Scientist: The target is a phosphotransferase family protein from Paenibacillus: MVKVESFLRSIRRHYPDVPLSPVKEIGSGQNNVILQVGSDIIFRFPRYAAGIEQLKFEVQLLSIISKYVSLKVPYPTYRVLDTNKETHAFMGYIRIEGEPLDADGLNQIENYADKQRIADQLSDFLMELHQIDLGHFSNCLAVNKYDPFQEWRDLYDHIKKNCILS

The starting minibinder is: EKKVSERRGEIDLIFFYIIFRLFFEPEDVSEDFKEKFGEFFEELKDLIKKLAKKEPTEKEFKEGIREFIFDFLEKFSKN

A model of the two together, with the target as the first chain:
């Protein structure tokens, strides 16, 4: 297990002006460690070198998509990706609050006006995604080493298997 | 070309899925949420594919998706 100090050294090395206190680990999945640094910056670190390629793809997508959609999405202001060592690689963004993609927001939708607002915001988002010229993504789509649909299928199949025992 | 336009809806959902994942923390994801998310995403995928075949205007595309999302929230809202 990699200590938090190792992650903080990587941030300081590349972004010495980022305040590194306070630090809170806010998530730790199978593939990433997630730190909140300072009051409002989220850093994501891959646990394994294989996750660096996935992170590169996601950073490329976010960097392009954020320019063309009105919904606030994570923008990868902080990044170290030209490495094969997972303890050195990261993506960081300023935390986003109150967005419809927030899990707490999605779980607490109760009245008609909130449903109307969320439906309007998400349909605008998907329409805006649909309008982006795919030429902007030619570099990251051409690499094809990462298949997000396969990962999604694996997750979906796992959920169905565990919820439907027939 | 023609195959790319047929895949545009799938590409939209790859983008949506990637962005959506950035907001989840593993310990906060219940089994009930996973099932609802899977159902939502699969139905949305089918809808976008149907809409894309009709070559809709921007307004038609948005309204078709908006109606779907609203109906989904109605079915799974907590009352």
């Amino acid at each position: 297990m990699v200590k938090v100090e190792s992650f903080l050294r990587s941030i300081r090395r590349h972004y010495p002006d980022v305040p590194l206190s306070p630090v809170k680990e806010i998530g730790s999945g199978q593939n990433n460690v997630i730190l909140q640094v300072g009051s409002d910056i989220i850093f994501r670190f891959p646990r394994y070198a294989a996750g660096i390629e996935q992170l590169k793809f996601e950073v490329q997508l976010l960097s392009i998509i954020s320019k063309y959609v009105s919904l606030k999405v994570p923008y990868p202001t902080y990044r170290v990706l030209d490495t094969n060592k997972e303890t050195h690689a990261f993506m960081g963004y300023i935390r986003i609050e109150g967005e419809p993609l927030d899990a707490d927001g999605l779980n607490q939708i109760e009245n008609y006006a909130d449903k109307q607002r969320i439906a309007d915001q998400l349909s605008d988002f998907l329409m805006e995604l649909h309008q982006i010229d795919l030429g902007h993504f030619s570099n990251c789509l051409a690499v094809n080493k990462y298949d997000p649909f396969q990962e999604w299928r694996d997750l979906y199949d796992h959920i169905k298997k565990n919820c439907i025992l027939s | 070309e023609k195959k790319v336009s047929e895949r545009r809806g799938e590409i939209d959902l790859i983008f949506f899925y990637i962005i959506f994942r950035l907001f989840f923390e593993p310990e906060d994801v219940s089994e009930d949420f996973k099932e609802k998310f899977g159902e939502f995403f699969e139905e949305l995928k089918d809808l976008i594919k149907k809409l894309a075949k009709k070559e809709p205007t921007e307004k038609e595309f948005k309204e078709g998706i908006r109606e779907f999302i609203f109906d989904f929230l109605e079915k799974f809202s907590k009352n």

Where do they meet?

Colleague: The binder's first helix lies along a largely hydrophobic target surface including L61, I65, F125 and L129. Its third helix follows the target helix bearing K115, D120 and M127. All structures and outcomes here are computed, not measured.

Scientist: Does the binder mutant R21→K, L22→I, K34→E lose predicted affinity?

Colleague: No, it makes a large predicted gain and becomes the parent sequence. In the first helix, I22 keeps leucine's contacts with target R44, L62 and P74, adding E58 and a backbone hydrogen bond to Y93. K21 keeps the salt bridge to target E151 but drops that to E58. Second-helix E34 only grazes the target. Isoleucine may fit better, but no change is tested alone.

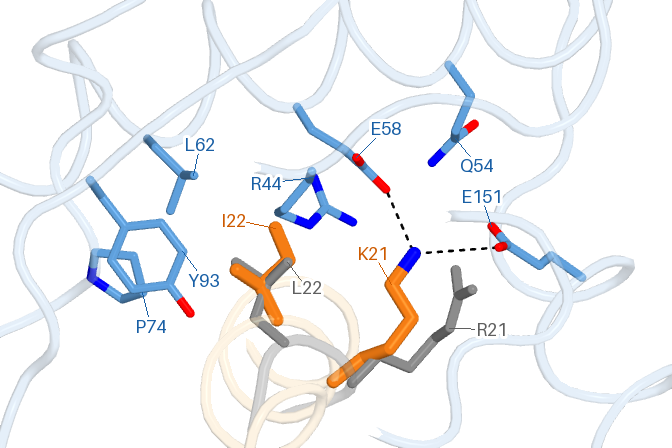
L22→I and R21→K near target R44, E58, Y93 and E151, with old side chains gray, new ones orange and target residues blue. In every panel, a dashed line is a polar contact in that particular model; only those that persist from model to model count as bonds in the text.

Scientist: Does I18→L with R66→E gain or lose predicted affinity?

Colleague: It loses a great deal, and the pose shifts. First-helix L18 trades target E58 for L155. In the third helix, R66's salt bridge to target D120 gives way to two neighboring negative charges. Repulsion plausibly hurts, despite a new hydrogen bond to target Q116.

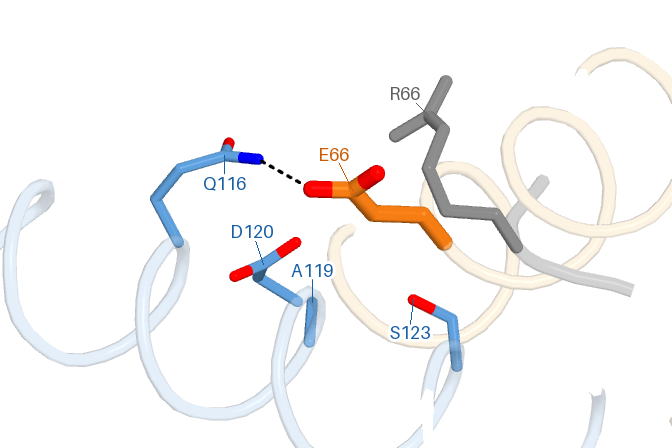
R66→E beside target Q116, A119, D120 and S123.

Scientist: Is predicted binding preserved with R8→A, F23→W and S30→A?

Colleague: No, it's sharply reduced. A8 loses arginine's hydrogen bonds to the backbone of target L129, H130 and I132. W23 keeps target L101 but exchanges I96 for L71 and V73, while loop residue 30 has no stable contact either way. The binder moves, perhaps to accommodate tryptophan's bulk.

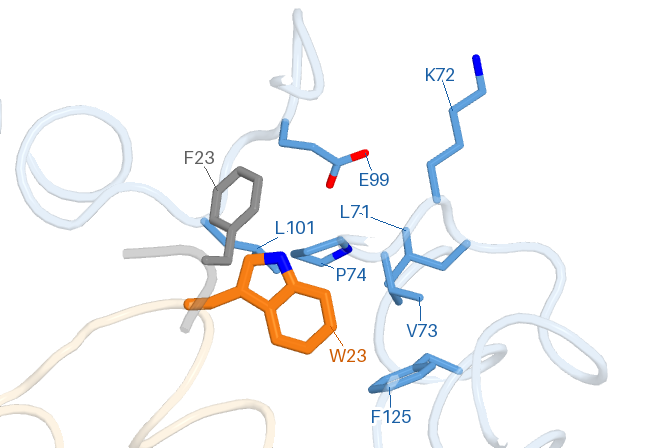
F23→W among target L71, V73 and L101.

Scientist: Does D12→A with P26→G improve predicted binding?

Colleague: Yes, and this becomes the parent sequence. A12 gives up a hydrogen bond to target H130 but rests against both H130 and L129, a nonpolar neighbor that may prefer alanine to aspartate. At the first helix's end, proline's packing against target I26 and I42 dwindles to glancing contact. Either change could be responsible.

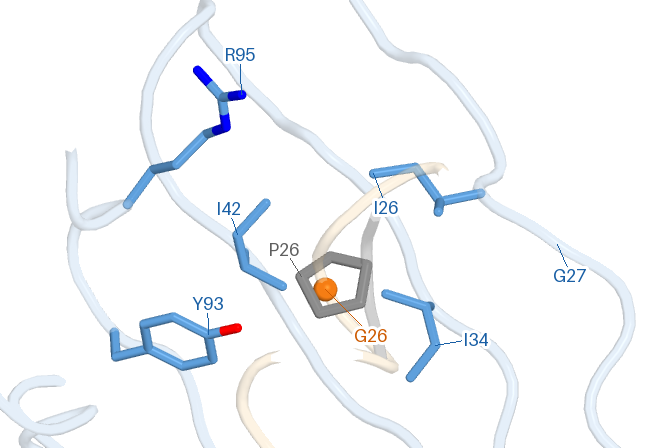
P26→G near target I26, I34, I42 and Y93.

Scientist: Can R7→H with F15→W be considered beneficial?

Colleague: No, it's predicted to be inconsequential, so the parent sequence stays. Neither residue 7 holds a contact. W15 keeps most of phenylalanine's hydrophobic partners on the target, swapping I159 for I132, so there seems to be room for a larger ring.

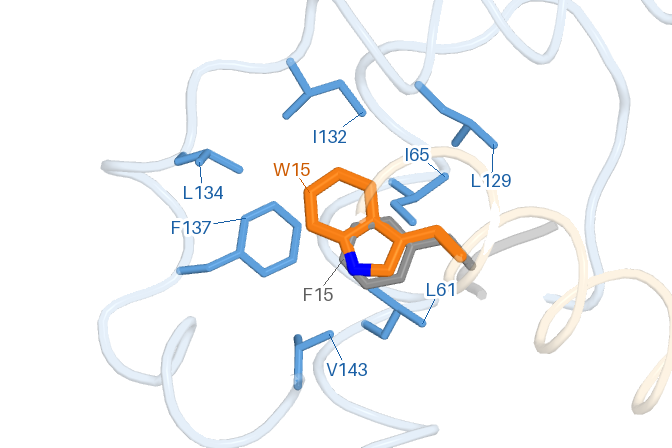
F15→W among target L61, I65, L129, I132, L134 and F137.

Scientist: Does R8→K with F23→T lose affinity?

Colleague: No, predicted affinity is preserved. K8 loses the hydrogen bonds to the target backbone, and T23 contacts target L101 instead of I96. Apparently neither those bonds nor a ring at 23 is essential.

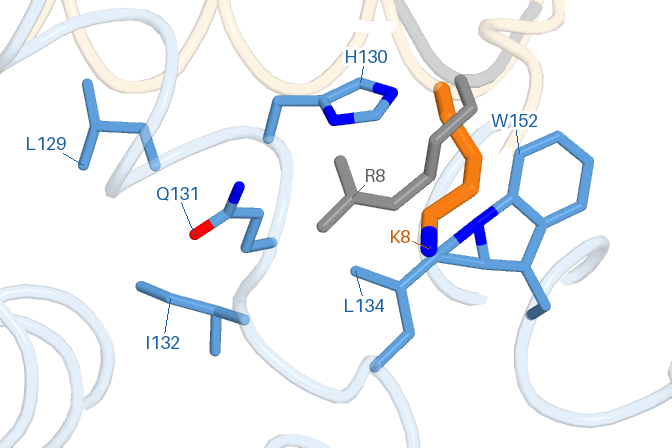
R8→K beside target L129, H130 and I132.

Scientist: Which way does predicted affinity move with F15→A and I19→T?

Colleague: Neither up nor down. A15 loses target L134, F137 and I159, and T19 loses target I65. The pose shifts and binder I11 reaches target F137, which may compensate for the smaller side chains.

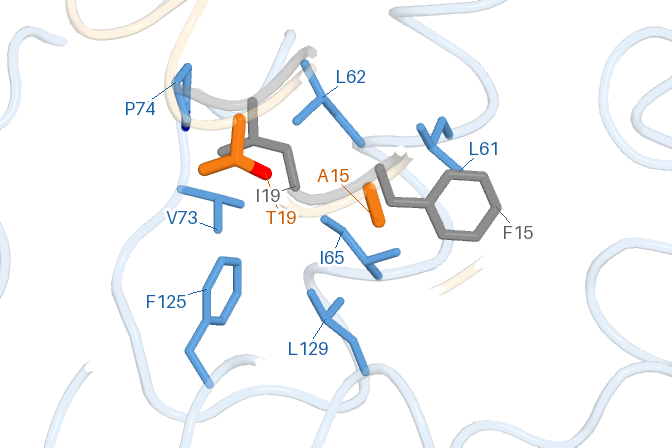
F15→A and I19→T facing target L61, I65, V73, F125 and L129.

Scientist: Is binding preserved with G26→W and E27→Y?

Colleague: No, it's predicted to fall. W26 packs against target I26, I42 and R95, while loop residue 27 exchanges its salt bridge to R95 for a light touch on target P100. The previous R8→K, F23→T mutant loses that bridge harmlessly, so bulk or lost glycine flexibility may matter more.

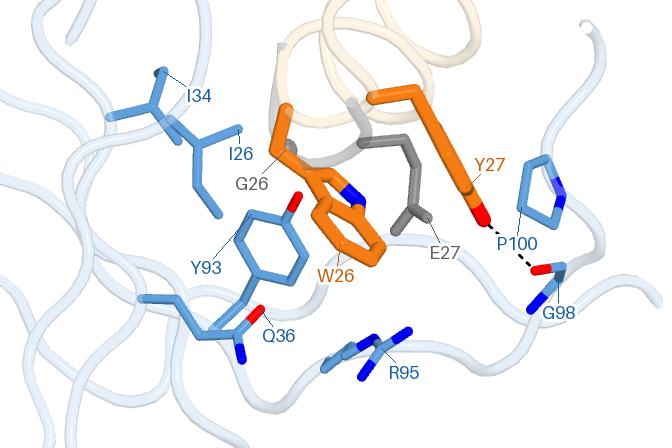
G26→W and E27→Y near target I26, R95 and P100.

Scientist: Is E74→Q with S77→I an improvement?

Colleague: No, predicted binding is neither better nor worse. Late in the third helix, Q74 replaces a salt bridge to target K115 with a hydrogen bond. I77 replaces serine's hydrogen bond to K115 with packing against it and target I109. This edge seems to accept either chemistry.

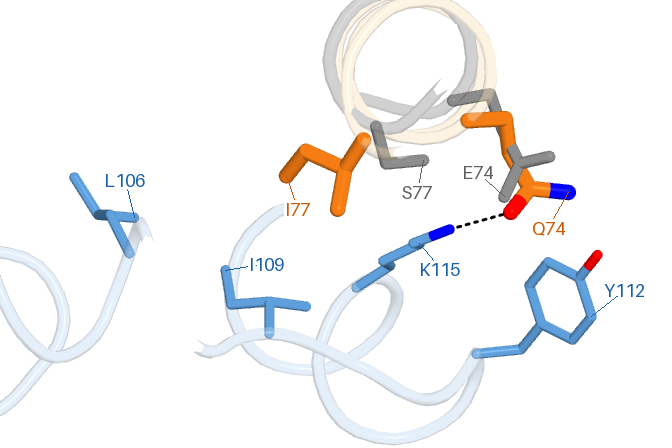
E74→Q and S77→I beside target I109 and K115.

Scientist: Is R7→K with I48→L beneficial?

Colleague: No, it makes no predicted difference. Residue 7 still has no lasting partner. Second-helix L48 sits more firmly against target L126 than isoleucine does, apparently too small a difference to matter.

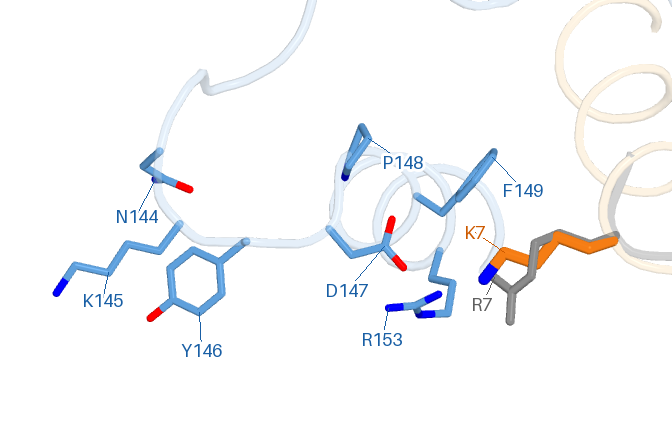
R7→K with target Y146, D147, P148 and F149.

Scientist: Does I22→L with F33→W lose affinity?

Colleague: Yes, the predicted loss is large. L22 drops target E58, while second-helix W33 meets target L106 just as phenylalanine does. The pose shifts, and binder F15 leaves target L134. This fits the earlier gain with I22, suggesting that branching near the backbone suits this spot, though W33 could also be responsible.

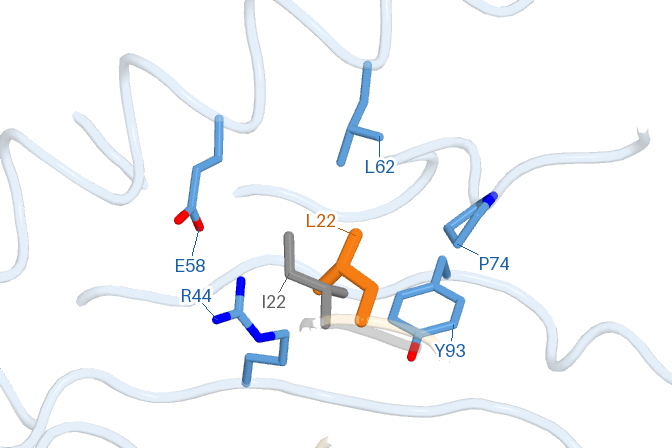
I22→L among target R44, E58, L62 and P74.

Scientist: Is affinity gained or lost with R8→K, I18→R and E27→S?

Colleague: It's predicted to be lost. K8 again lacks the backbone hydrogen bonds, and S27 cannot form the salt bridge to target R95. R18 leaves target L61 for F57, a hydrogen bond to Q54 and a salt bridge to E58, and the pose moves. Since the first two losses are tolerated elsewhere, I suspect the arginine, whose polar contacts may not replace isoleucine's fit.

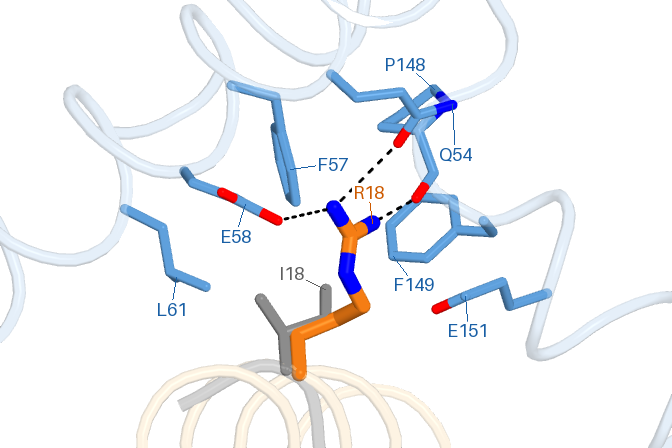
I18→R near target Q54, F57, E58 and L61.

Scientist: Does binding hold with R8→K, I65→V and R66→K?

Colleague: Yes, it's predicted to be essentially preserved. K8 lies against target H130 without the hydrogen bonds. The binder's V65 keeps target S123 and L126, and K66 keeps the salt bridge to D120, so these conservative third-helix swaps seem to do the same jobs.

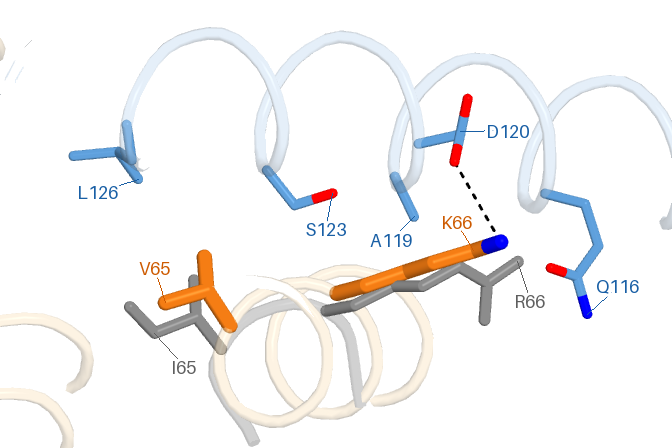
I65→V and R66→K facing target D120, S123 and L126.

Scientist: Do R7→K, I11→V and F20→L improve binding?

Colleague: No, the prediction is level. Residue 7 remains unengaged, and V11 keeps target L134. L20 keeps target L101 but loses L122 and F125; the contacts don't explain why that costs nothing.

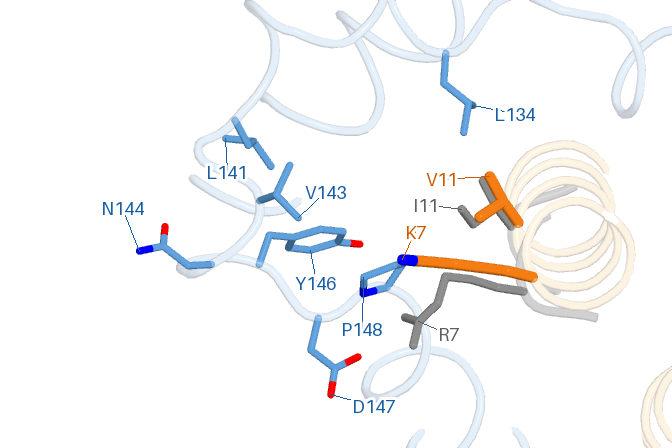
R7→K and I11→V near target L134, Y146 and P148.

Scientist: Does R66→F with L73→F help?

Colleague: No, the predicted effect is negligible. F66 loses the salt bridge to target D120 but packs against it, Q116 and A119. F73 adds target L101, L106 and I109 to leucine's K115 and I118. Either the effects cancel or the bridge is dispensable, which would implicate repulsion or L18 in the earlier R66→E mutant.

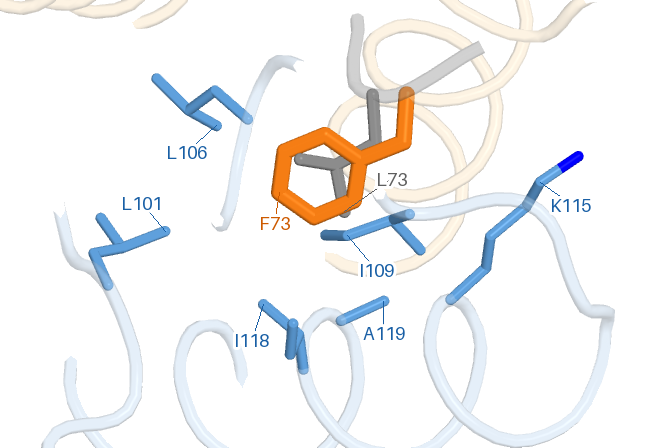
L73→F among target L101, L106, I109, K115 and I118.

Scientist: Does F23→I with K36→E lose affinity?

Colleague: No, predicted affinity is maintained. I23 keeps target I96 and adds P74, while second-helix residue 36 has no regular partner with either charge. Position 23 again tolerates a smaller side chain.

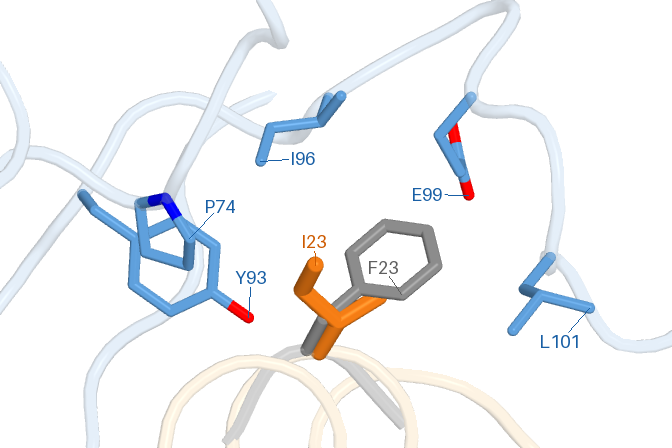
F23→I beside target P74, I96 and L101.

Scientist: Which design is best overall?

Colleague: The parent sequence carrying R21→K, L22→I, K34→E, D12→A and P26→G, predicted to bind far better than the start: EKKVSERRGEIALIFFYIIFKIFFEGEDVSEDFEEKFGEFFEELKDLIKKLAKKEPTEKEFKEGIREFIFDFLEKFSKN

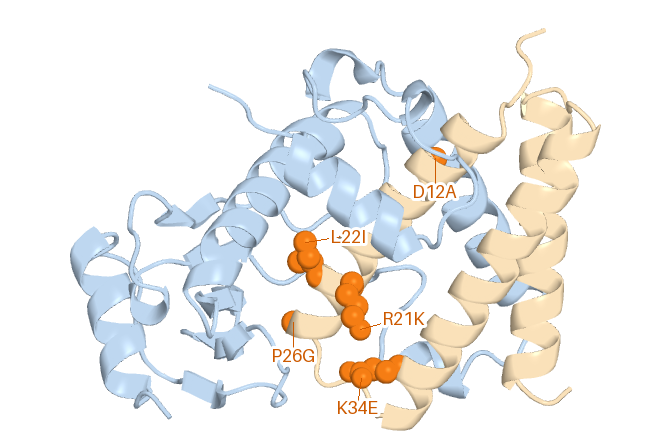
The final complex, with the target pale blue, the binder pale orange and side chains differing from the start as orange spheres.

Scientist: What does this target want from a binder?

Colleague: The predictions favor a hydrophobic first-helix face, with binder F15, F16, I18, I19 and F20 covering target L61, I65, L101, F125 and L129. Positions 15, 19 and 20 tolerate smaller residues. Shape appears more important at 18 and 22, where isoleucine is favored, and the better designs have small residues at 12 and 26.

On the third helix, they favor nonpolar binder residues at 65, 69, 70 and 73 along the target's K115 to L126 stretch, and a positive or nonpolar residue at 66. Arginine or lysine serves at 8.

They argue against an acid facing target D120, leucine or arginine at binder 18, leucine at 22, alanine at 8, and tryptophan at 23, 26 or 33. Each appears only alongside other changes, so these warnings are inferences. Extra contacts alone don't reliably improve predicted binding.